Biochemist: The target is a YCII-related domain-containing protein, and the binder is a nanobody.

Target sequence: MEYMILIYADEARYEAMEEGQMASLMAEFAGYTQALEAAGVLRGGGELAPVGSATSVRVRNGKPVVTDGPFAETKEQLGGYYLLACANLDEALVWAGRCPVASLGTIEVRPVTA

Starting nanobody, numbered sequentially: DVQLVESGGGSVQAGGSLRLSCAASGKTSGIFRMGWFRQAPGKEREGVAAGRVKSGKTYYADSVKGRFTVSLDNAENTVYLQMNSLKPEDTALYYCAASLGKLSGPLDPNGYNYWGQGTQVTVSS

In silico complex, binder last:
């Protein structure tokens, strides 16, 4: 089954990082991605721009409503994702716990049904 | 989209000063970092100075530390490069750039998403 690994963190933590800390985090993600590839479970992934770059769209009364920013304000913001093909949820949770951001923020694991 | 327009380039004698400006327009709210890059003829584009939009943290190439200062004016969506004690080796086409990415190095041109057309700086001996 495919699982989304949704990576949430407070963007203020990244803003506070010195460049050495950010470089170490980038290297950890590179190693994590290589491990996912080597295990044959990786199907996709990406870093998302900060929430200030988001645009929200909805349609009301047949009219598009387009607003800057995310549709909800949150304490931790979605900053990246992976798409994994795992045998079961337990396998997906093992990989989620290994994500570099798991100790800084929150990793949401959600099955893909379609 | 983000549009970047540089100004302030020109010719100056060695030891002189110039101030570059870069005005950003469009969807600027997602910009994490703004930076200055330069490219001399026959050379690759190199990072010069950069600043984080929110915190104001700044970064400099070793070759310009103590001589150049990057600053940001968020109310004007403008980044500046104050260049002092200019040397002939500073002669280049100077580009303003903006990055949405957090994990790229501050002076890595591959981490920048939007680019200006450049402004020429020429330093004569």

Structural biologist: The structures and the effect of every substitution are computational predictions, not measurements.

Biochemist: What does K102Y, in the nanobody's CDR3, do?

Structural biologist: Predicted affinity stays about the same. Lys102 lies against the target's Tyr14 and hydrogen-bonds to Glu47 and the Leu48 backbone. Tyrosine keeps the Tyr14 contact and adds Pro50 but gives up those bonds, while the binder's Ser55 loosens its hold on target Glu15. The changes may cancel, and lysine stays.

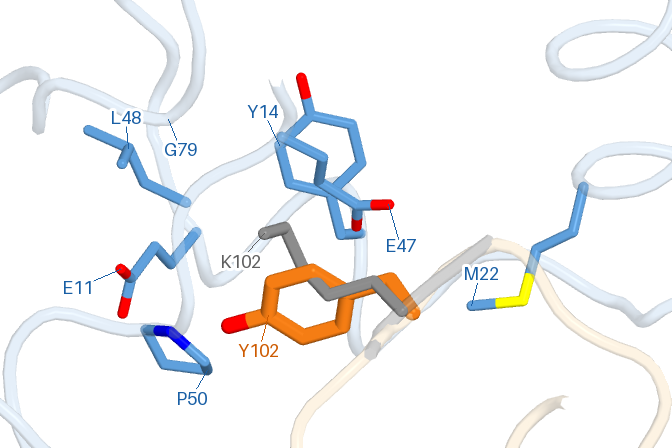
K102Y near target Tyr14, Glu47, Leu48 and Pro50, with the old side chain in gray, the new one in orange and target residues in blue. In every panel, a dashed line is a polar contact in that particular model; the discussion ignores those that don't recur across predictions.

Biochemist: What about R33E, in CDR1?

Structural biologist: It is expected to reduce affinity. Arg33 forms a salt bridge with the target's Glu19, and with glutamate there is no reliable binding pose. The likely reason is that two negative charges now face each other.

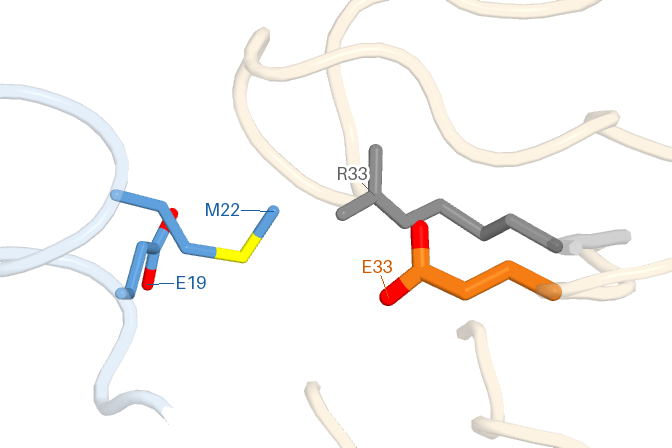
R33E with target Glu19 and Met22.

Biochemist: And S55Y, in CDR2?

Structural biologist: That is a predicted loss. Ser55 sits against Glu15 on a target helix, hydrogen-bonding through both its backbone and its hydroxyl. The tyrosine variant cannot be placed with confidence. Its hydroxyl lies at the far end of a large ring, probably too far out to do the same job.

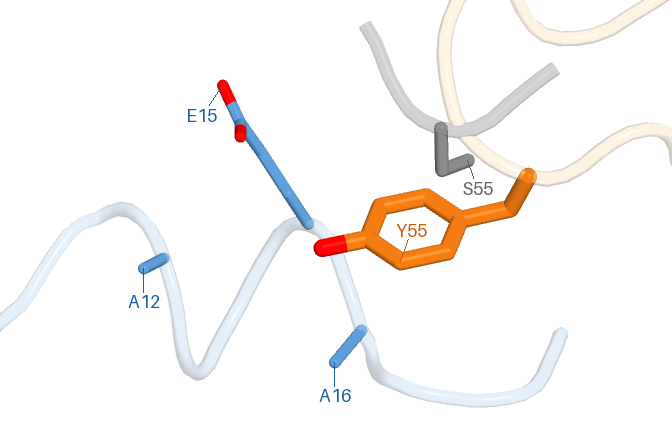
S55Y beside target Ala12, Glu15 and Ala16.

Biochemist: How does G101V fare, in CDR3?

Structural biologist: Modelled affinity falls. Gly101 only grazes the target's Glu47, and the valine variant has no dependable pose. A branched, nonpolar side chain may constrain the loop or sit poorly beside a carboxylate, but the contacts don't settle it.

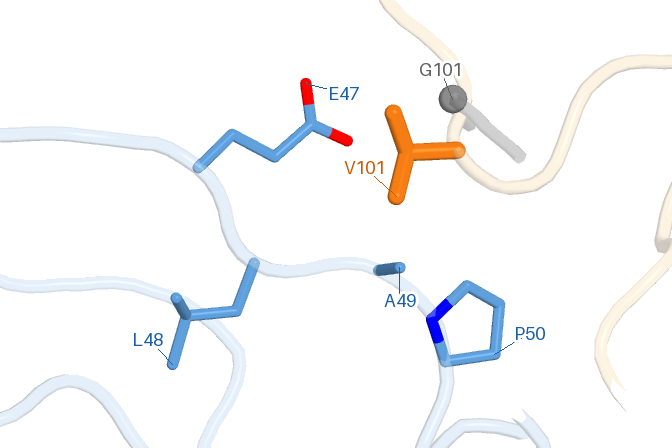
G101V laid onto the earlier design's pose, with target Glu47, Leu48, Ala49 and Pro50.

Biochemist: What happens with S55N?

Structural biologist: This substitution is expected to reduce affinity, and the pose is again uncertain. Asparagine can donate hydrogen bonds, but its amide is larger and differently oriented than serine's hydroxyl. Polarity alone seems insufficient next to the target's Glu15.

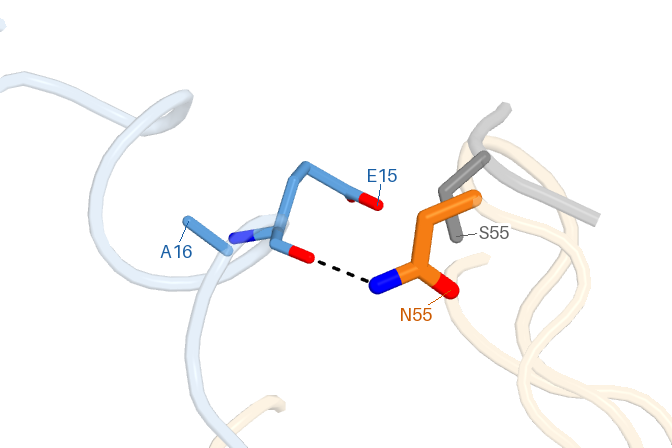
S55N beside target Glu15 and Ala16.

Biochemist: And G105L, in CDR3?

Structural biologist: It is expected to enhance affinity. Gly105 hardly reaches the target's Glu19, whereas leucine rests on Ala23 and Met26, a nonpolar patch of helix. Nearby, the binder's Lys102 gains contact with target Pro50, and its Leu103 gains contact with target Tyr14 and a backbone hydrogen bond to Glu47. Covering the patch plausibly seats the whole loop better. This variant becomes the parent sequence.

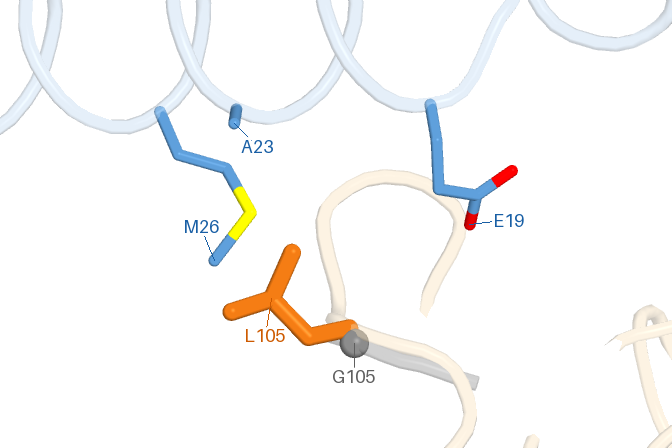
G105L with target Glu19, Ala23 and Met26.

Biochemist: What does R52D, in CDR2, do to that parent sequence?

Structural biologist: It brings a large predicted loss. Arg52 hydrogen-bonds to the backbone of the target's Glu15 and Met17 and forms a salt bridge with Glu19. With aspartate, no trustworthy pose emerges. A carboxylate cannot donate those bonds and is probably repelled by this acidic stretch.

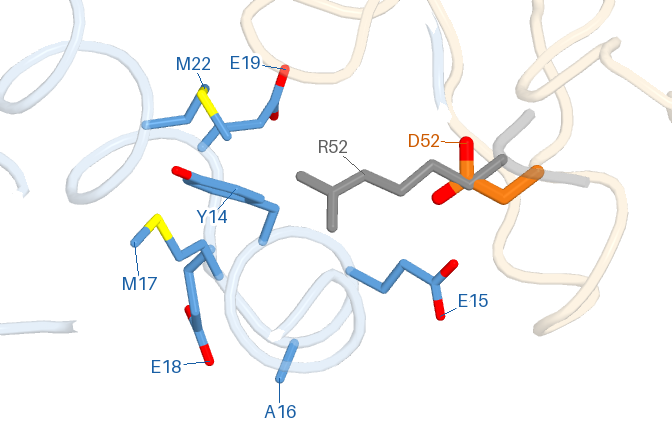
R52D with target Glu15, Met17, Glu18 and Glu19.

Biochemist: What about F32Y, in CDR1?

Structural biologist: Predicted affinity drops sharply. Phe32 nestles against the target's Glu15 and Met22, and the tyrosine variant has no convincing pose. The only addition is a hydroxyl, so I suspect that it either lacks room or is buried without a hydrogen-bonding partner.

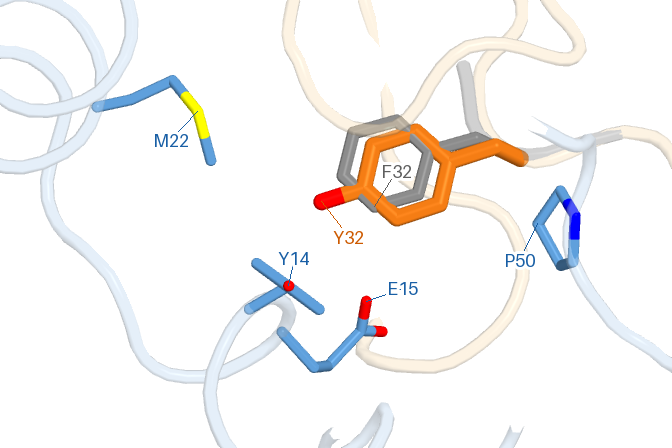
F32Y among target Tyr14, Glu15, Met22 and Pro50.

Biochemist: How does K102F compare?

Structural biologist: No real change in affinity is predicted. Phenylalanine keeps lysine's contacts with the target's Tyr14 and Pro50 and adds Glu11, but loses the salt bridge and hydrogen bond to Glu47 and the bond to the Leu48 backbone. The binder's Ser55 also loses some contact with target Glu15. It looks like an even trade of polar bonds for packing, and the parent sequence keeps lysine.

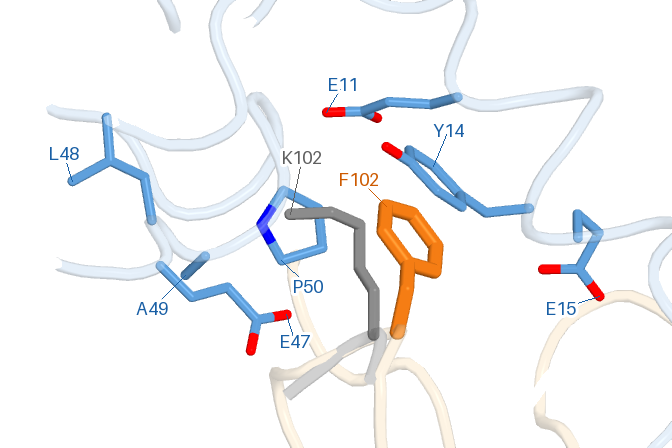
K102F with target Glu11, Tyr14, Glu47 and Pro50.

Biochemist: And P106A, also in CDR3?

Structural biologist: That gives a predicted gain. Pro106 simply leans on the target's Glu19, while Ala106 makes a backbone hydrogen bond to it. Proline has no amide hydrogen to donate, so freeing that group is a likely explanation. The binder's Leu105 also picks up target Met22. The parent sequence now carries G105L and P106A.

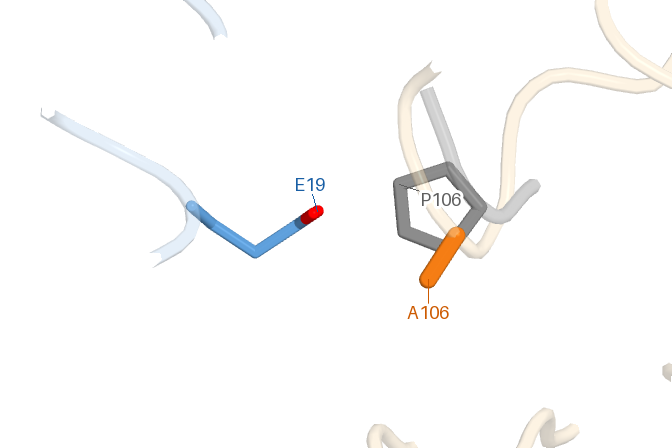
P106A beside target Glu19.

Biochemist: What comes of S29N, in CDR1?

Structural biologist: Modelled affinity is essentially unchanged. Ser29 touches the target's Gly52 and hydrogen-bonds to its backbone, whereas asparagine only brushes Gly52 and Ser53. That bond apparently contributes little. Serine is retained.

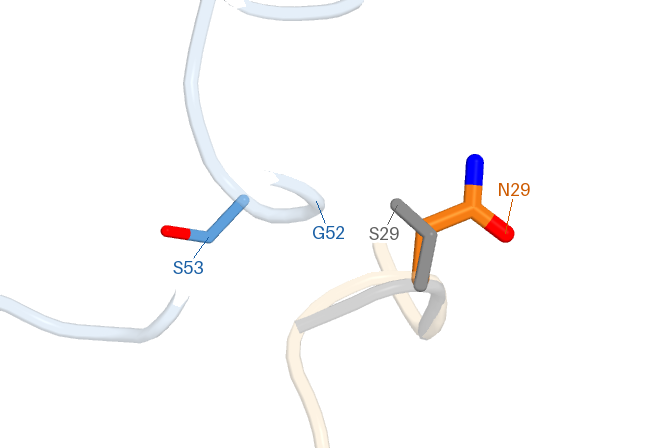
S29N near target Gly52 and Ser53.

Biochemist: What about S55H?

Structural biologist: Affinity is predicted to fall. Histidine keeps the backbone hydrogen bond to the target's Glu15 and lies against both Glu15 and Ala16, but the side-chain hydrogen bond disappears. The binder's Phe32 also gains contact with target Tyr14, evidently without compensating. Tyrosine, asparagine and histidine are all larger than serine, which suggests that position 55 suits a small residue.

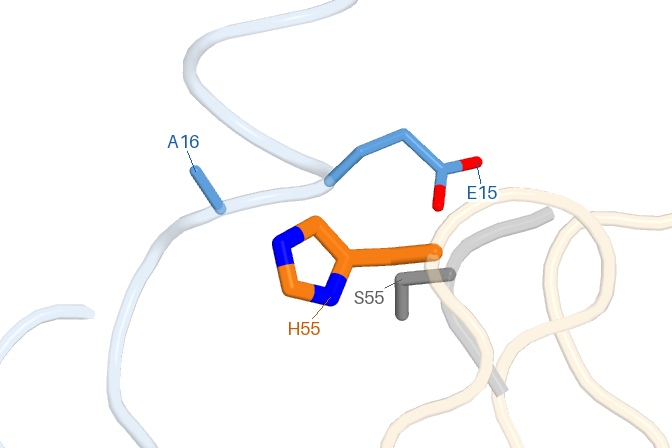
S55H beside target Glu15 and Ala16.

Biochemist: And L105Y?

Structural biologist: It is expected to reduce affinity substantially. Leu105 touches the target's Glu19, Met22, Ala23 and Met26, while tyrosine keeps only Ala23 and Met26. The binder's Lys102 loses target Pro50, although Arg52 and Lys57 in CDR2 gain contacts with the target's Tyr14 backbone and Ala16, respectively. A long, flat ring may fit the patch poorly and displace CDR3.

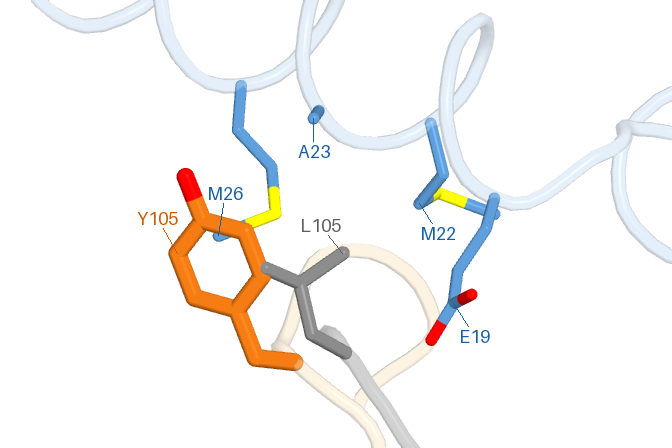
L105Y with target Glu19, Met22, Ala23 and Met26.

Biochemist: How does G101R turn out?

Structural biologist: The prediction is a gain in affinity. Where glycine scarcely meets the target, arginine forms a salt bridge with Glu47, on a strand. The binder's Lys102 gives up its own salt bridge to that glutamate and gains contact with target Glu11, while Leu103 in the same loop slips off Glu47. Since valine at position 101 is a predicted loss, the benefit probably comes from charge and reach, not bulk alone. G101R joins the parent sequence.

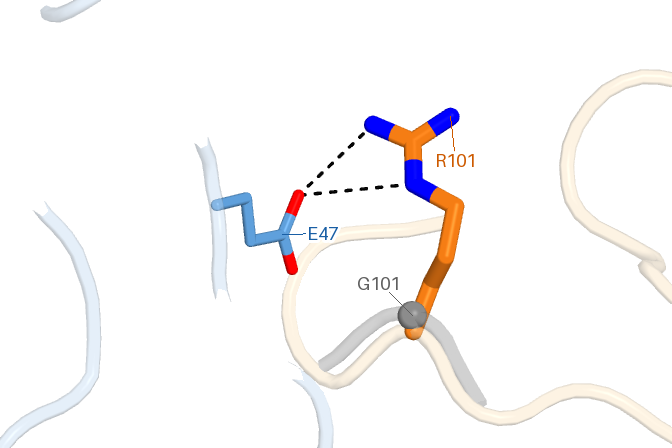
G101R with target Glu47.

Biochemist: And L105R?

Structural biologist: It is expected to reduce affinity. Arginine forms a salt bridge with the target's Glu19 and still touches Ala23 and Met26, but loses Met22. The binder's Lys57 also trades its hydrogen bond to the target's Ala16 backbone for simple contact. The new charge pair apparently cannot make up for leucine's fit on a mostly nonpolar surface.

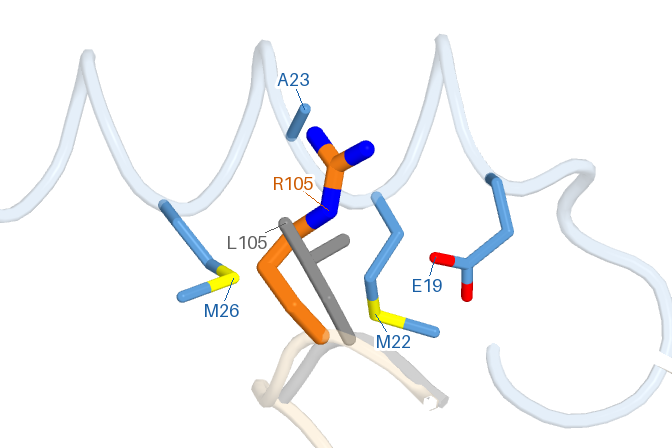
L105R with target Glu19, Met22, Ala23 and Met26.

Biochemist: What does L105I do?

Structural biologist: It leaves predicted affinity about level. Isoleucine keeps the target's Ala23 and Met26 and exchanges Met22 for Glu19. So Met22 contact is not indispensable here, and the common thread seems to be a medium-sized aliphatic side chain. Leucine stays.

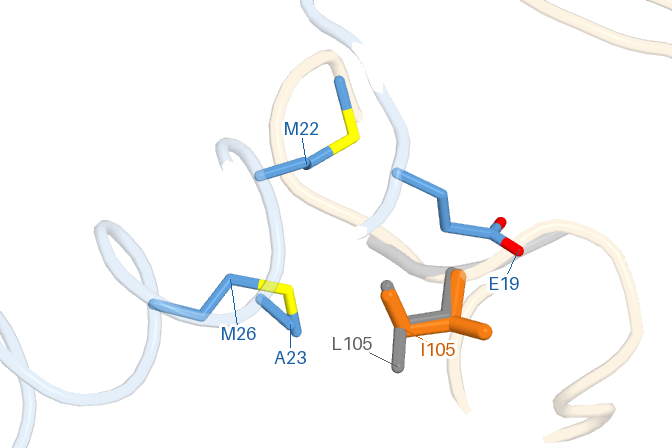
L105I with target Glu19, Met22, Ala23 and Met26.

Biochemist: What about R52L?

Structural biologist: Little difference in affinity is expected. Leucine still lies against the target's Glu15, but the hydrogen bonds to the Glu15 and Met17 backbone and the salt bridge with Glu19 are gone. The binder's Phe32 and Leu103 gain contacts with target Pro50 and Met22, respectively, while its Lys54 loses target Glu15 and its Lys57 loses the bond to Ala16. Arginine's polar bonds seem replaceable in this parent sequence, so the predicted loss with aspartate probably owes much to negative charge. Arg52 is kept.

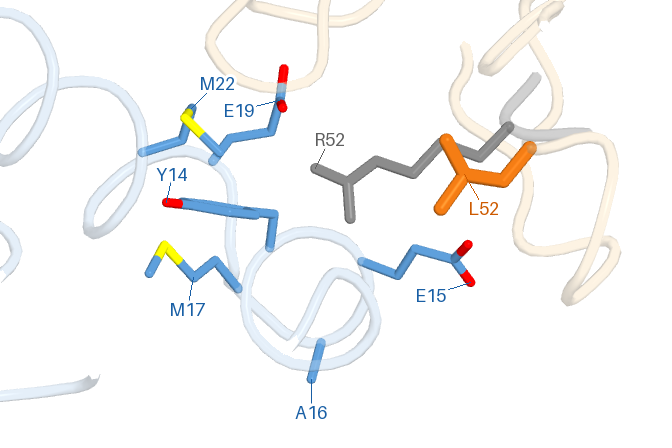
R52L with target Glu15, Met17, Glu19 and Met22.

Biochemist: And K102F on the current parent sequence?

Structural biologist: Here it is expected to enhance affinity. Phenylalanine keeps the target's Glu11, Tyr14 and Pro50 and adds Glu15, while shedding the hydrogen bonds to Glu47 and Leu48. The binder's Leu103 and Leu105 gain target Met22 and Glu19, respectively. In CDR2, Ser55 loses its hydrogen bonds to target Glu15, and Lys57 loses its salt bridge with target Glu18.

Biochemist: Why does the same substitution behave differently now?

Structural biologist: Perhaps because the binder's Arg101 has taken over the salt bridge with target Glu47, making lysine cheaper to replace. P106A has also come in since the earlier comparison, so Arg101 cannot be singled out. K102F enters the parent sequence.

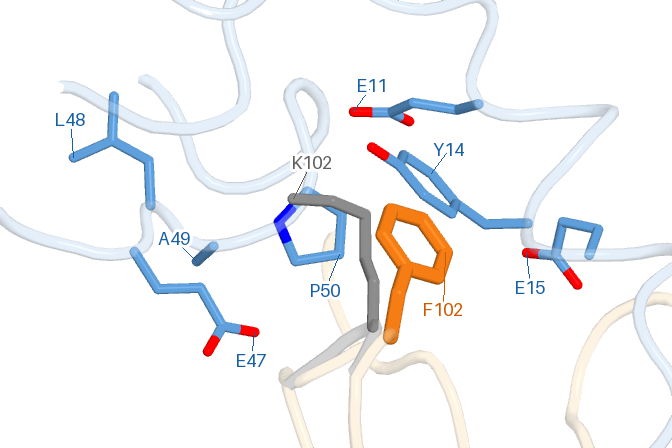
K102F with target Glu11, Tyr14, Glu15, Glu47 and Pro50.

Biochemist: What happens with L100W, in CDR3?

Structural biologist: The result is a predicted loss. Leu100 touches Ala49 in a target loop, and tryptophan extends that contact to Pro50 and Ser53. The contacts don't explain the outcome, though the bulky ring may be awkward to accommodate. Leucine remains.

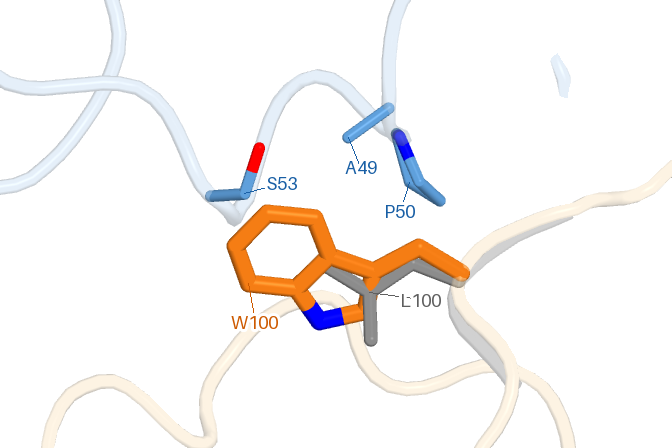
L100W with target Ala49, Pro50 and Ser53.

Biochemist: Which design is best overall?

Structural biologist: The one carrying G101R, K102F, G105L and P106A, all in CDR3. Its predicted affinity is far above that of the starting nanobody, and its interface is modelled with confidence.

Final sequence: DVQLVESGGGSVQAGGSLRLSCAASGKTSGIFRMGWFRQAPGKEREGVAAGRVKSGKTYYADSVKGRFTVSLDNAENTVYLQMNSLKPEDTALYYCAASLRFLSLALDPNGYNYWGQGTQVTVSS

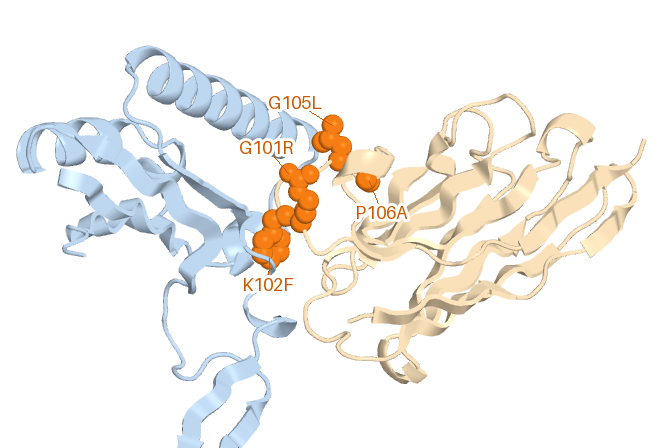
The whole final complex, with the target in pale blue, the binder in pale orange and the side chains that differ from the start as orange spheres.

Biochemist: So what does this target want from a binder?

Structural biologist: The predictions favor a CDR3 that covers the target's nonpolar surface and pairs with the glutamates beside it. That means arginine at binder position 101 for target Glu47 and, in that setting, phenylalanine at 102 against Tyr14 and Pro50. Position 105 suits leucine or isoleucine over target Ala23 and Met26, and 106 suits alanine, with its backbone free to bond to target Glu19. The binder's Leu103, never varied, lies against target Tyr14, Met22, Leu25 and Phe29, and its Lys27, also untested, pairs with target Asp68.

Elsewhere in the binder, the predictions favor keeping phenylalanine at 32, a small serine at 55 and leucine at 100, while position 52 accepts arginine or leucine. They disfavor acidic residues at 33 and 52, facing the target's Glu15 to Glu19 stretch, as well as valine at 101, tyrosine or arginine at 105, and extra bulk at 32, 55 or 100.